Minibinder mutations against the McjB C-terminal domain

The binder covers a surface where helices meet strands, with greasy side chains and exposed backbone bordered by charged residues. The target is a microcin J25-processing protein McjB C-terminal domain-containing protein from Bacillales. Every structure and binding outcome here is computed, and none is measured.

Target sequence: MLRKIKNLLAMNNRMKLYLLEALLYLGWARILKARQFAKVAPTLGIEREETSHEHHETTERTLGYVSRSVRTMAKHTPWESKCMVMAMAAMKMLERRGIESTLYLGTAKDHTGKMIAHAWLRSGPYYITGYEEMNKFITVNTFANKLSVRGEASKMRQTS

Starting binder, the first working design: NPPPPDSFEGHQLRQAEAIAREIDSDPELARRAPTPRDWLVVAAEVHERLNAEGRLTPEALAQ

Each variant is made from the working design and compared with it. Mutations always refer to the binder.

1. Problem: Phe8 nestles among the target's Phe37, Val40, Leu44, Met84 and Leu105, Glu9 forms a salt bridge with target Lys33, and Pro58 touches target Phe37. What does F8M+E9D+P58S do? Solution: The variant ranks far lower and cannot be placed reliably on the target. Losing a rigid ring from a hydrophobic pocket is a plausible cause, but the three mutations cannot be separated.

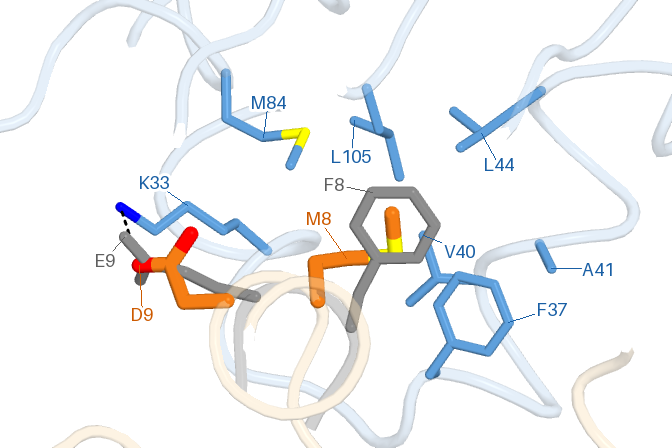
F8M and E9D near target Lys33, Phe37 and Met84, with old side chains gray, new ones orange and target residues blue. Each close-up shows one of several predicted models, with close polar atoms joined by dashes; the text follows the consensus of the predictions, so the two can differ.

2. Problem: In the loop before helix 1, Asp6 pairs its backbone with target Phe37 and Ser7 touches target Ala34. Just beyond, Glu9 reaches target Lys33. How does D6E+S7T+E9D fare? Solution: It is predicted to bind much more weakly, and its position is uncertain. Each swap preserves chemical character, which suggests that exact length and shape matter in this stretch.

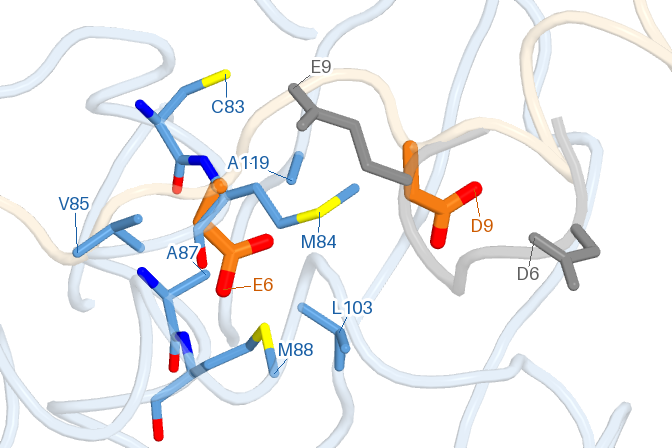
D6E and E9D overlaid on the earlier design's pose, with target Met84, Met88 and Leu103.

3. Problem: His11, in helix 1, leans against target Phe37. What follows from H11F? Solution: The predicted effect is negative. Phe11 touches the same ring and gains no partner, so the contacts do not explain the drop.

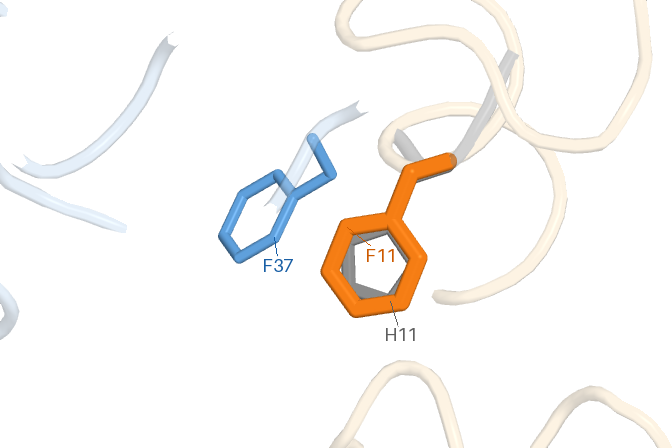
H11F beside target Phe37.

4. Problem: Loop residue Ser7 rests on target Ala34. What happens with S7R? Solution: This variant ranks far lower, with no dependable binding arrangement. A long side chain may not fit where the loop runs close to the target.

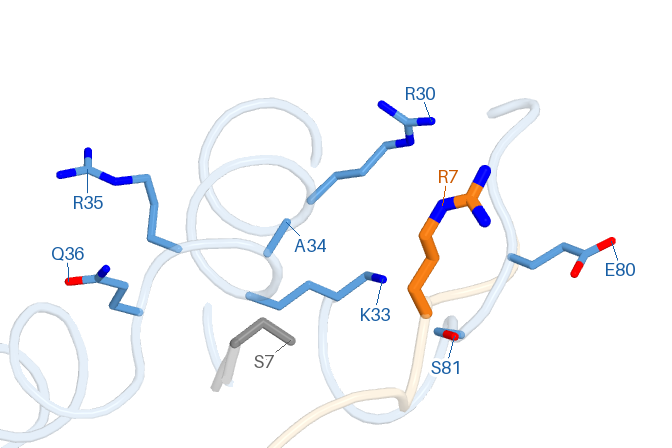
S7R overlaid on the earlier design's pose, with target Arg30, Lys33 and Ala34.

5. Problem: Glu9 contacts the target's Lys33, Ser81 and Met84, while Ala43 in helix 3 grazes target Ile138. What is the effect of E9G+A43V? Solution: The pair is predicted to be very harmful, leaving the complex ill defined. Glycine cannot form the salt bridge and tends to destabilize helices, though valine may share the blame.

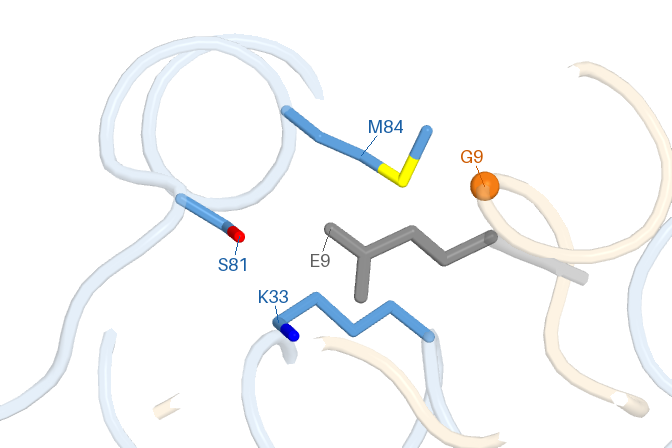
E9G overlaid on the earlier design's pose, with target Lys33, Ser81 and Met84.

6. Problem: How does S7L change matters at the serine touching target Ala34? Solution: Predicted binding is much weaker, and no clear placement emerges. Leucine is uncharged, so size or loss of the serine hydroxyl explains this and S7R better than charge does.

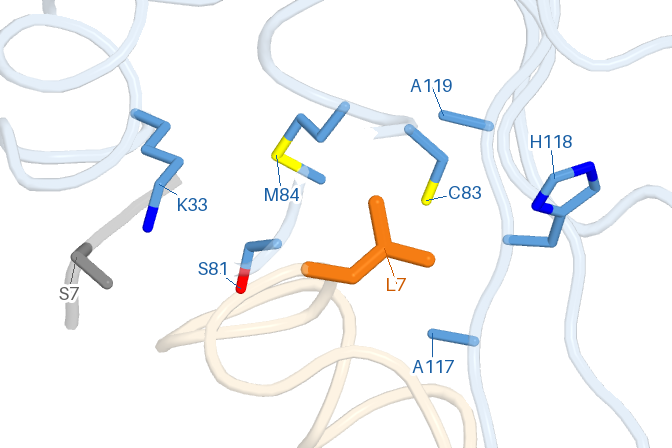
S7L overlaid on the earlier design's pose, with target Lys33, Ser81 and Met84.

7. Problem: Glu9 touches the target's Lys33 and Met84, and Leu40 in helix 3 lies against its Ala108 and Ile138. Where does E9D+L40Q rank? Solution: It ranks lower. Asp9 keeps the salt bridge but loses target Ser81 and Met84, while Gln40 trades target Ala108 for a hydrogen bond to the backbone of target Asn135. Binder residues Phe8 and Gln12 also shed hydrogen bonds, and the new one apparently cannot offset these losses.

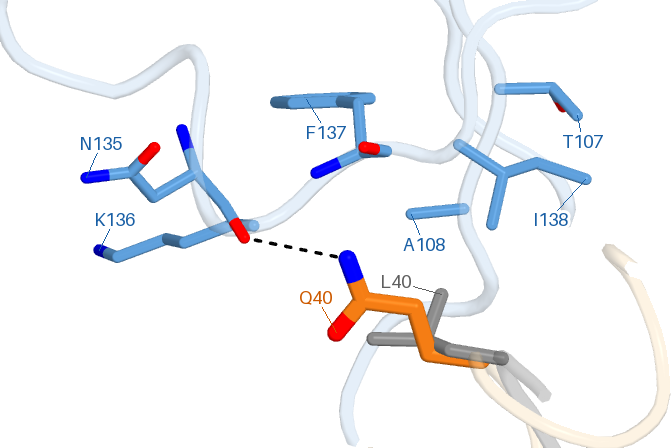
L40Q among target Ala108, Asn135 and Ile138.

8. Problem: S7Q puts a neutral, polar side chain at the contact with target Ala34. What is the result? Solution: The predicted effect is strongly negative, and the binder finds no convincing position. Charged, greasy and polar replacements all lose, so serine's small size probably matters.

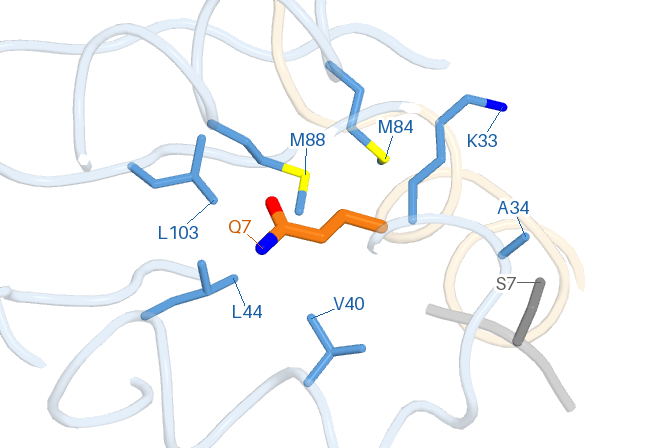
S7Q overlaid on the earlier design's pose, with target Lys33, Ala34 and Met84.

9. Problem: Ala20 in helix 1 touches target Met115. In helix 3, Asn51 brushes target Arg48 and Ala52 has no lasting partner. What does A20S+N51R+A52G do? Solution: The variant is predicted to bind more tightly and becomes the working design. Ser20 keeps its contact and adds a hydrogen bond to target Lys109, Arg51 lies against target Arg48 despite their like charges, and Gly52 stays unengaged. Either new contact may help, but neither is tested alone.

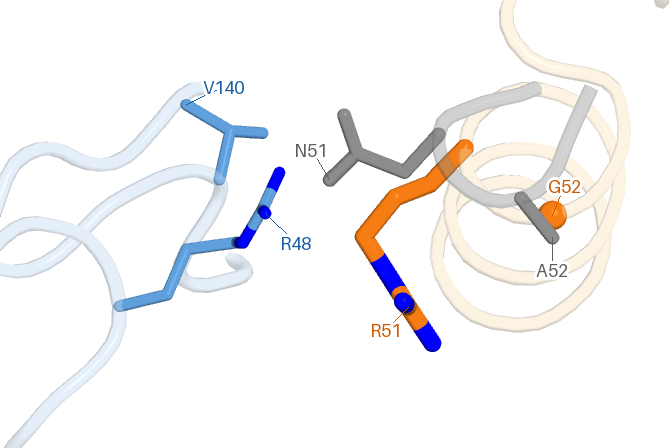
N51R and A52G with target Arg48 and Val140.

10. Problem: Gln12 touches target Leu105 and hydrogen-bonds to the backbone of target Gly106. Ser20 bonds to target Lys109, and His47 in helix 3 to the backbone of target Val140. How does Q12E+S20A+H47F compare? Solution: It ranks far lower. Nonpolar contacts survive, but all three hydrogen bonds disappear. Placing a charge against leucine may add to the cost.

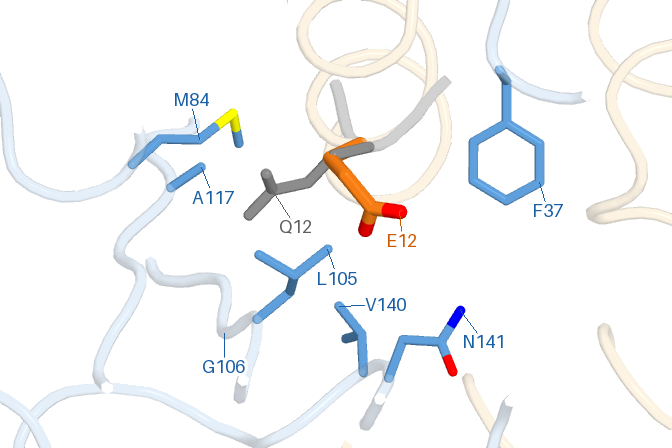
Q12E near target Leu105, Gly106 and Ala117.

11. Problem: Phe8 occupies its hydrophobic pocket, Glu9 pairs with target Lys33, and Ala16 meets the target's Thr107 and Met115. What comes of F8M+E9R+A16I? Solution: Much weaker binding is predicted, without a trustworthy model of the complex. The lost ring, repulsion from the lysine and crowding at position 16 are all possible causes.

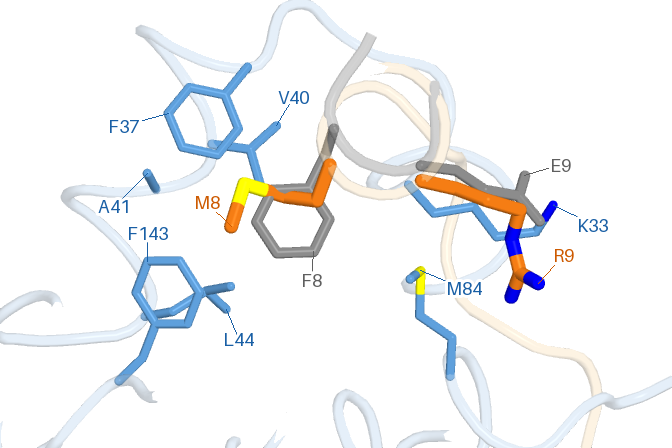
F8M and E9R overlaid on the earlier design's pose, with target Lys33, Phe37 and Met84.

12. Problem: His11 contacts target Phe37, and Gln15, one helical turn along, just reaches target Val140. What is the effect of H11Y+Q15M? Solution: The pair is predicted to be helpful and is carried forward. Tyr11 adds target Leu105 and a hydrogen bond to target Asn141, and Met15 settles onto the valine, although binder Ser7 and Phe8 lose some contacts. Since H11F ranks lower, the gain may come from tyrosine's hydroxyl, the greasier methionine or both.

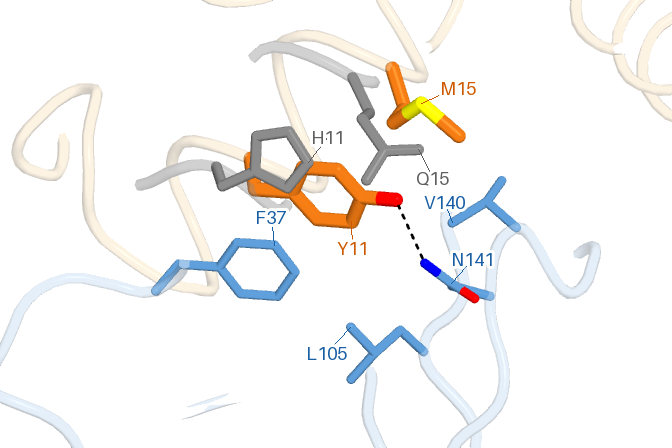
H11Y and Q15M with target Phe37, Leu105, Val140 and Asn141.

13. Problem: Phe8 is surrounded by the target's Phe37, Val40, Ala41, Leu44 and Met84. How does F8Y fare? Solution: The mutation is predicted to be very harmful, and the binder's placement becomes unreliable. This nonpolar pocket probably offers a hydroxyl neither room nor a partner.

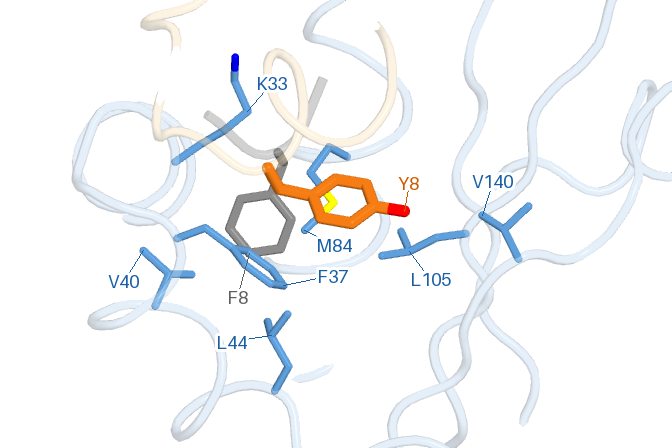
F8Y among target Phe37, Val40, Leu44 and Met84.

14. Problem: Asp6 now hydrogen-bonds to target Gln36 as well as pairing backbones with target Phe37. What does D6K do? Solution: The variant ranks far lower. Lys6 keeps the backbone bond but loses the glutamine. A positive charge may also suit this region poorly, given the target's nearby Lys33 and Arg35.

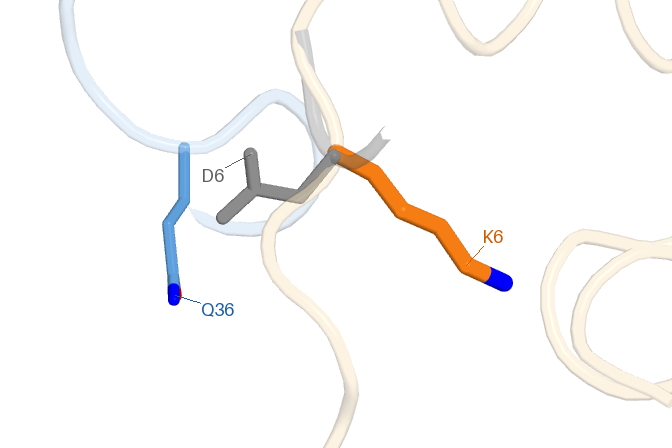
D6K beside target Gln36.

15. Problem: Gln12 touches the target's Leu105 and Ala117 and hydrogen-bonds to the backbone of its Gly106 and His118. What happens with Q12F? Solution: Tighter binding is predicted, making this the working design. Phe12 gives up those bonds but spreads across the target's Met84, Leu105, Gly106, Ala117 and Val140, while binder Phe8 regains its backbone bond to target Lys33. Covering this hydrophobic patch seems worth more than the polar contacts.

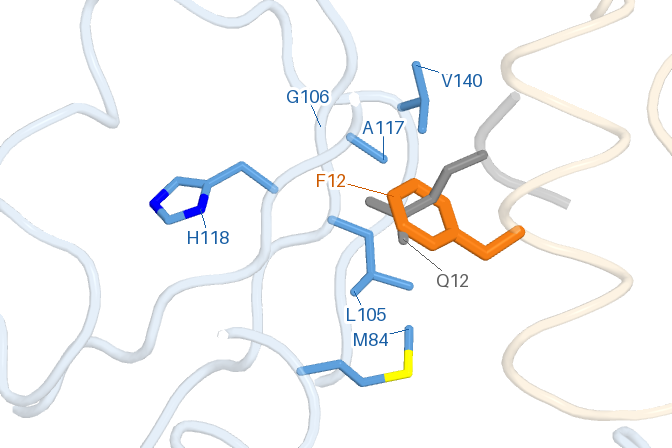
Q12F among target Met84, Leu105, Gly106, Ala117 and Val140.

16. Problem: Asp6 and His47 hydrogen-bond to the target's backbone at Phe37 and Val140 respectively, and Pro58 in helix 4 touches that same Phe37. How does D6F+H47F+P58A rank? Solution: It falls far lower. Phe6 makes only glancing contact, Phe47 touches the valine without bonding, and Ala58 keeps its contact. Binder Arg51 also loses a hydrogen bond to that valine's backbone. The missing bonds are a likely cause, though no single mutation can be blamed.

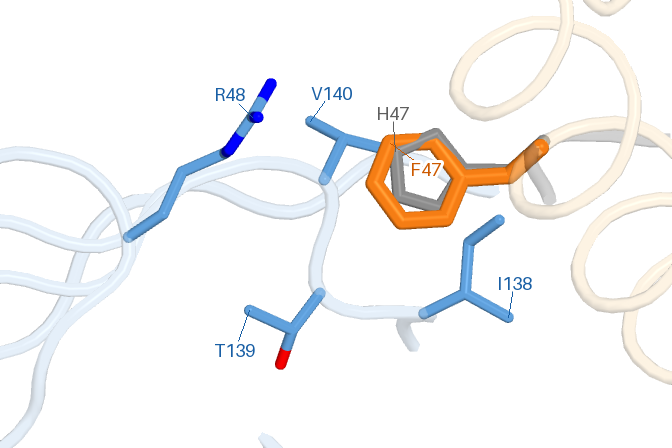
H47F with target Arg48, Ile138, Thr139 and Val140.

The best design is variant 15, which carries H11Y+Q12F+Q15M+A20S+N51R+A52G. It ranks far higher than the start, and its interface is predicted with confidence.

Final binder: NPPPPDSFEGYFLRMAEAISREIDSDPELARRAPTPRDWLVVAAEVHERLRGEGRLTPEALAQ

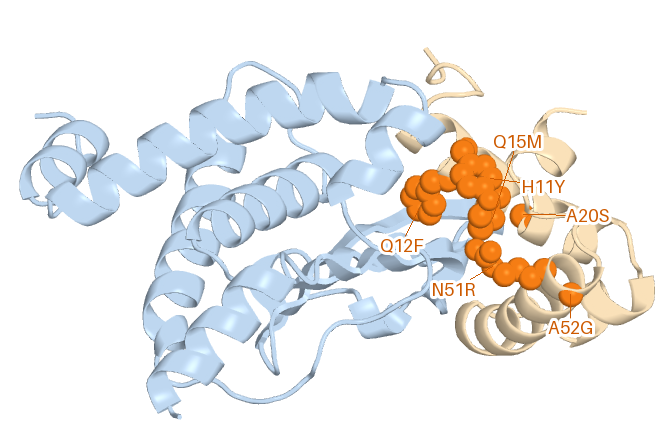
The final complex, with the target pale blue, the binder pale orange and side chains that differ from the start as orange spheres.

The predictions favor a hydrophobic center, with binder Phe8 in the pocket around the target's Phe37, Leu44 and Met84, and Phe12 over its Leu105 and Ala117. Tyr11 and Met15 are favored as a pair, against target Phe37 and Val140. Ser20, Arg51 and Gly52 are likewise supported only as a group. The hydrogen bonds from Tyr11 to target Asn141 and from Ser20 to target Lys109 are absent from the final model, so they may be dispensable.

Around that center, the predictions favor keeping Asp6 and a small Ser7 in the loop, Glu9 opposite target Lys33, a nonpolar Leu40 against target Ile138, and His47 bonded to the backbone of target Val140. They argue against lysine at binder position 6, bulk at 7, a hydroxyl at 8 and phenylalanine at 11. Changes at 9 and 47 also look risky, although they are tried only in combinations.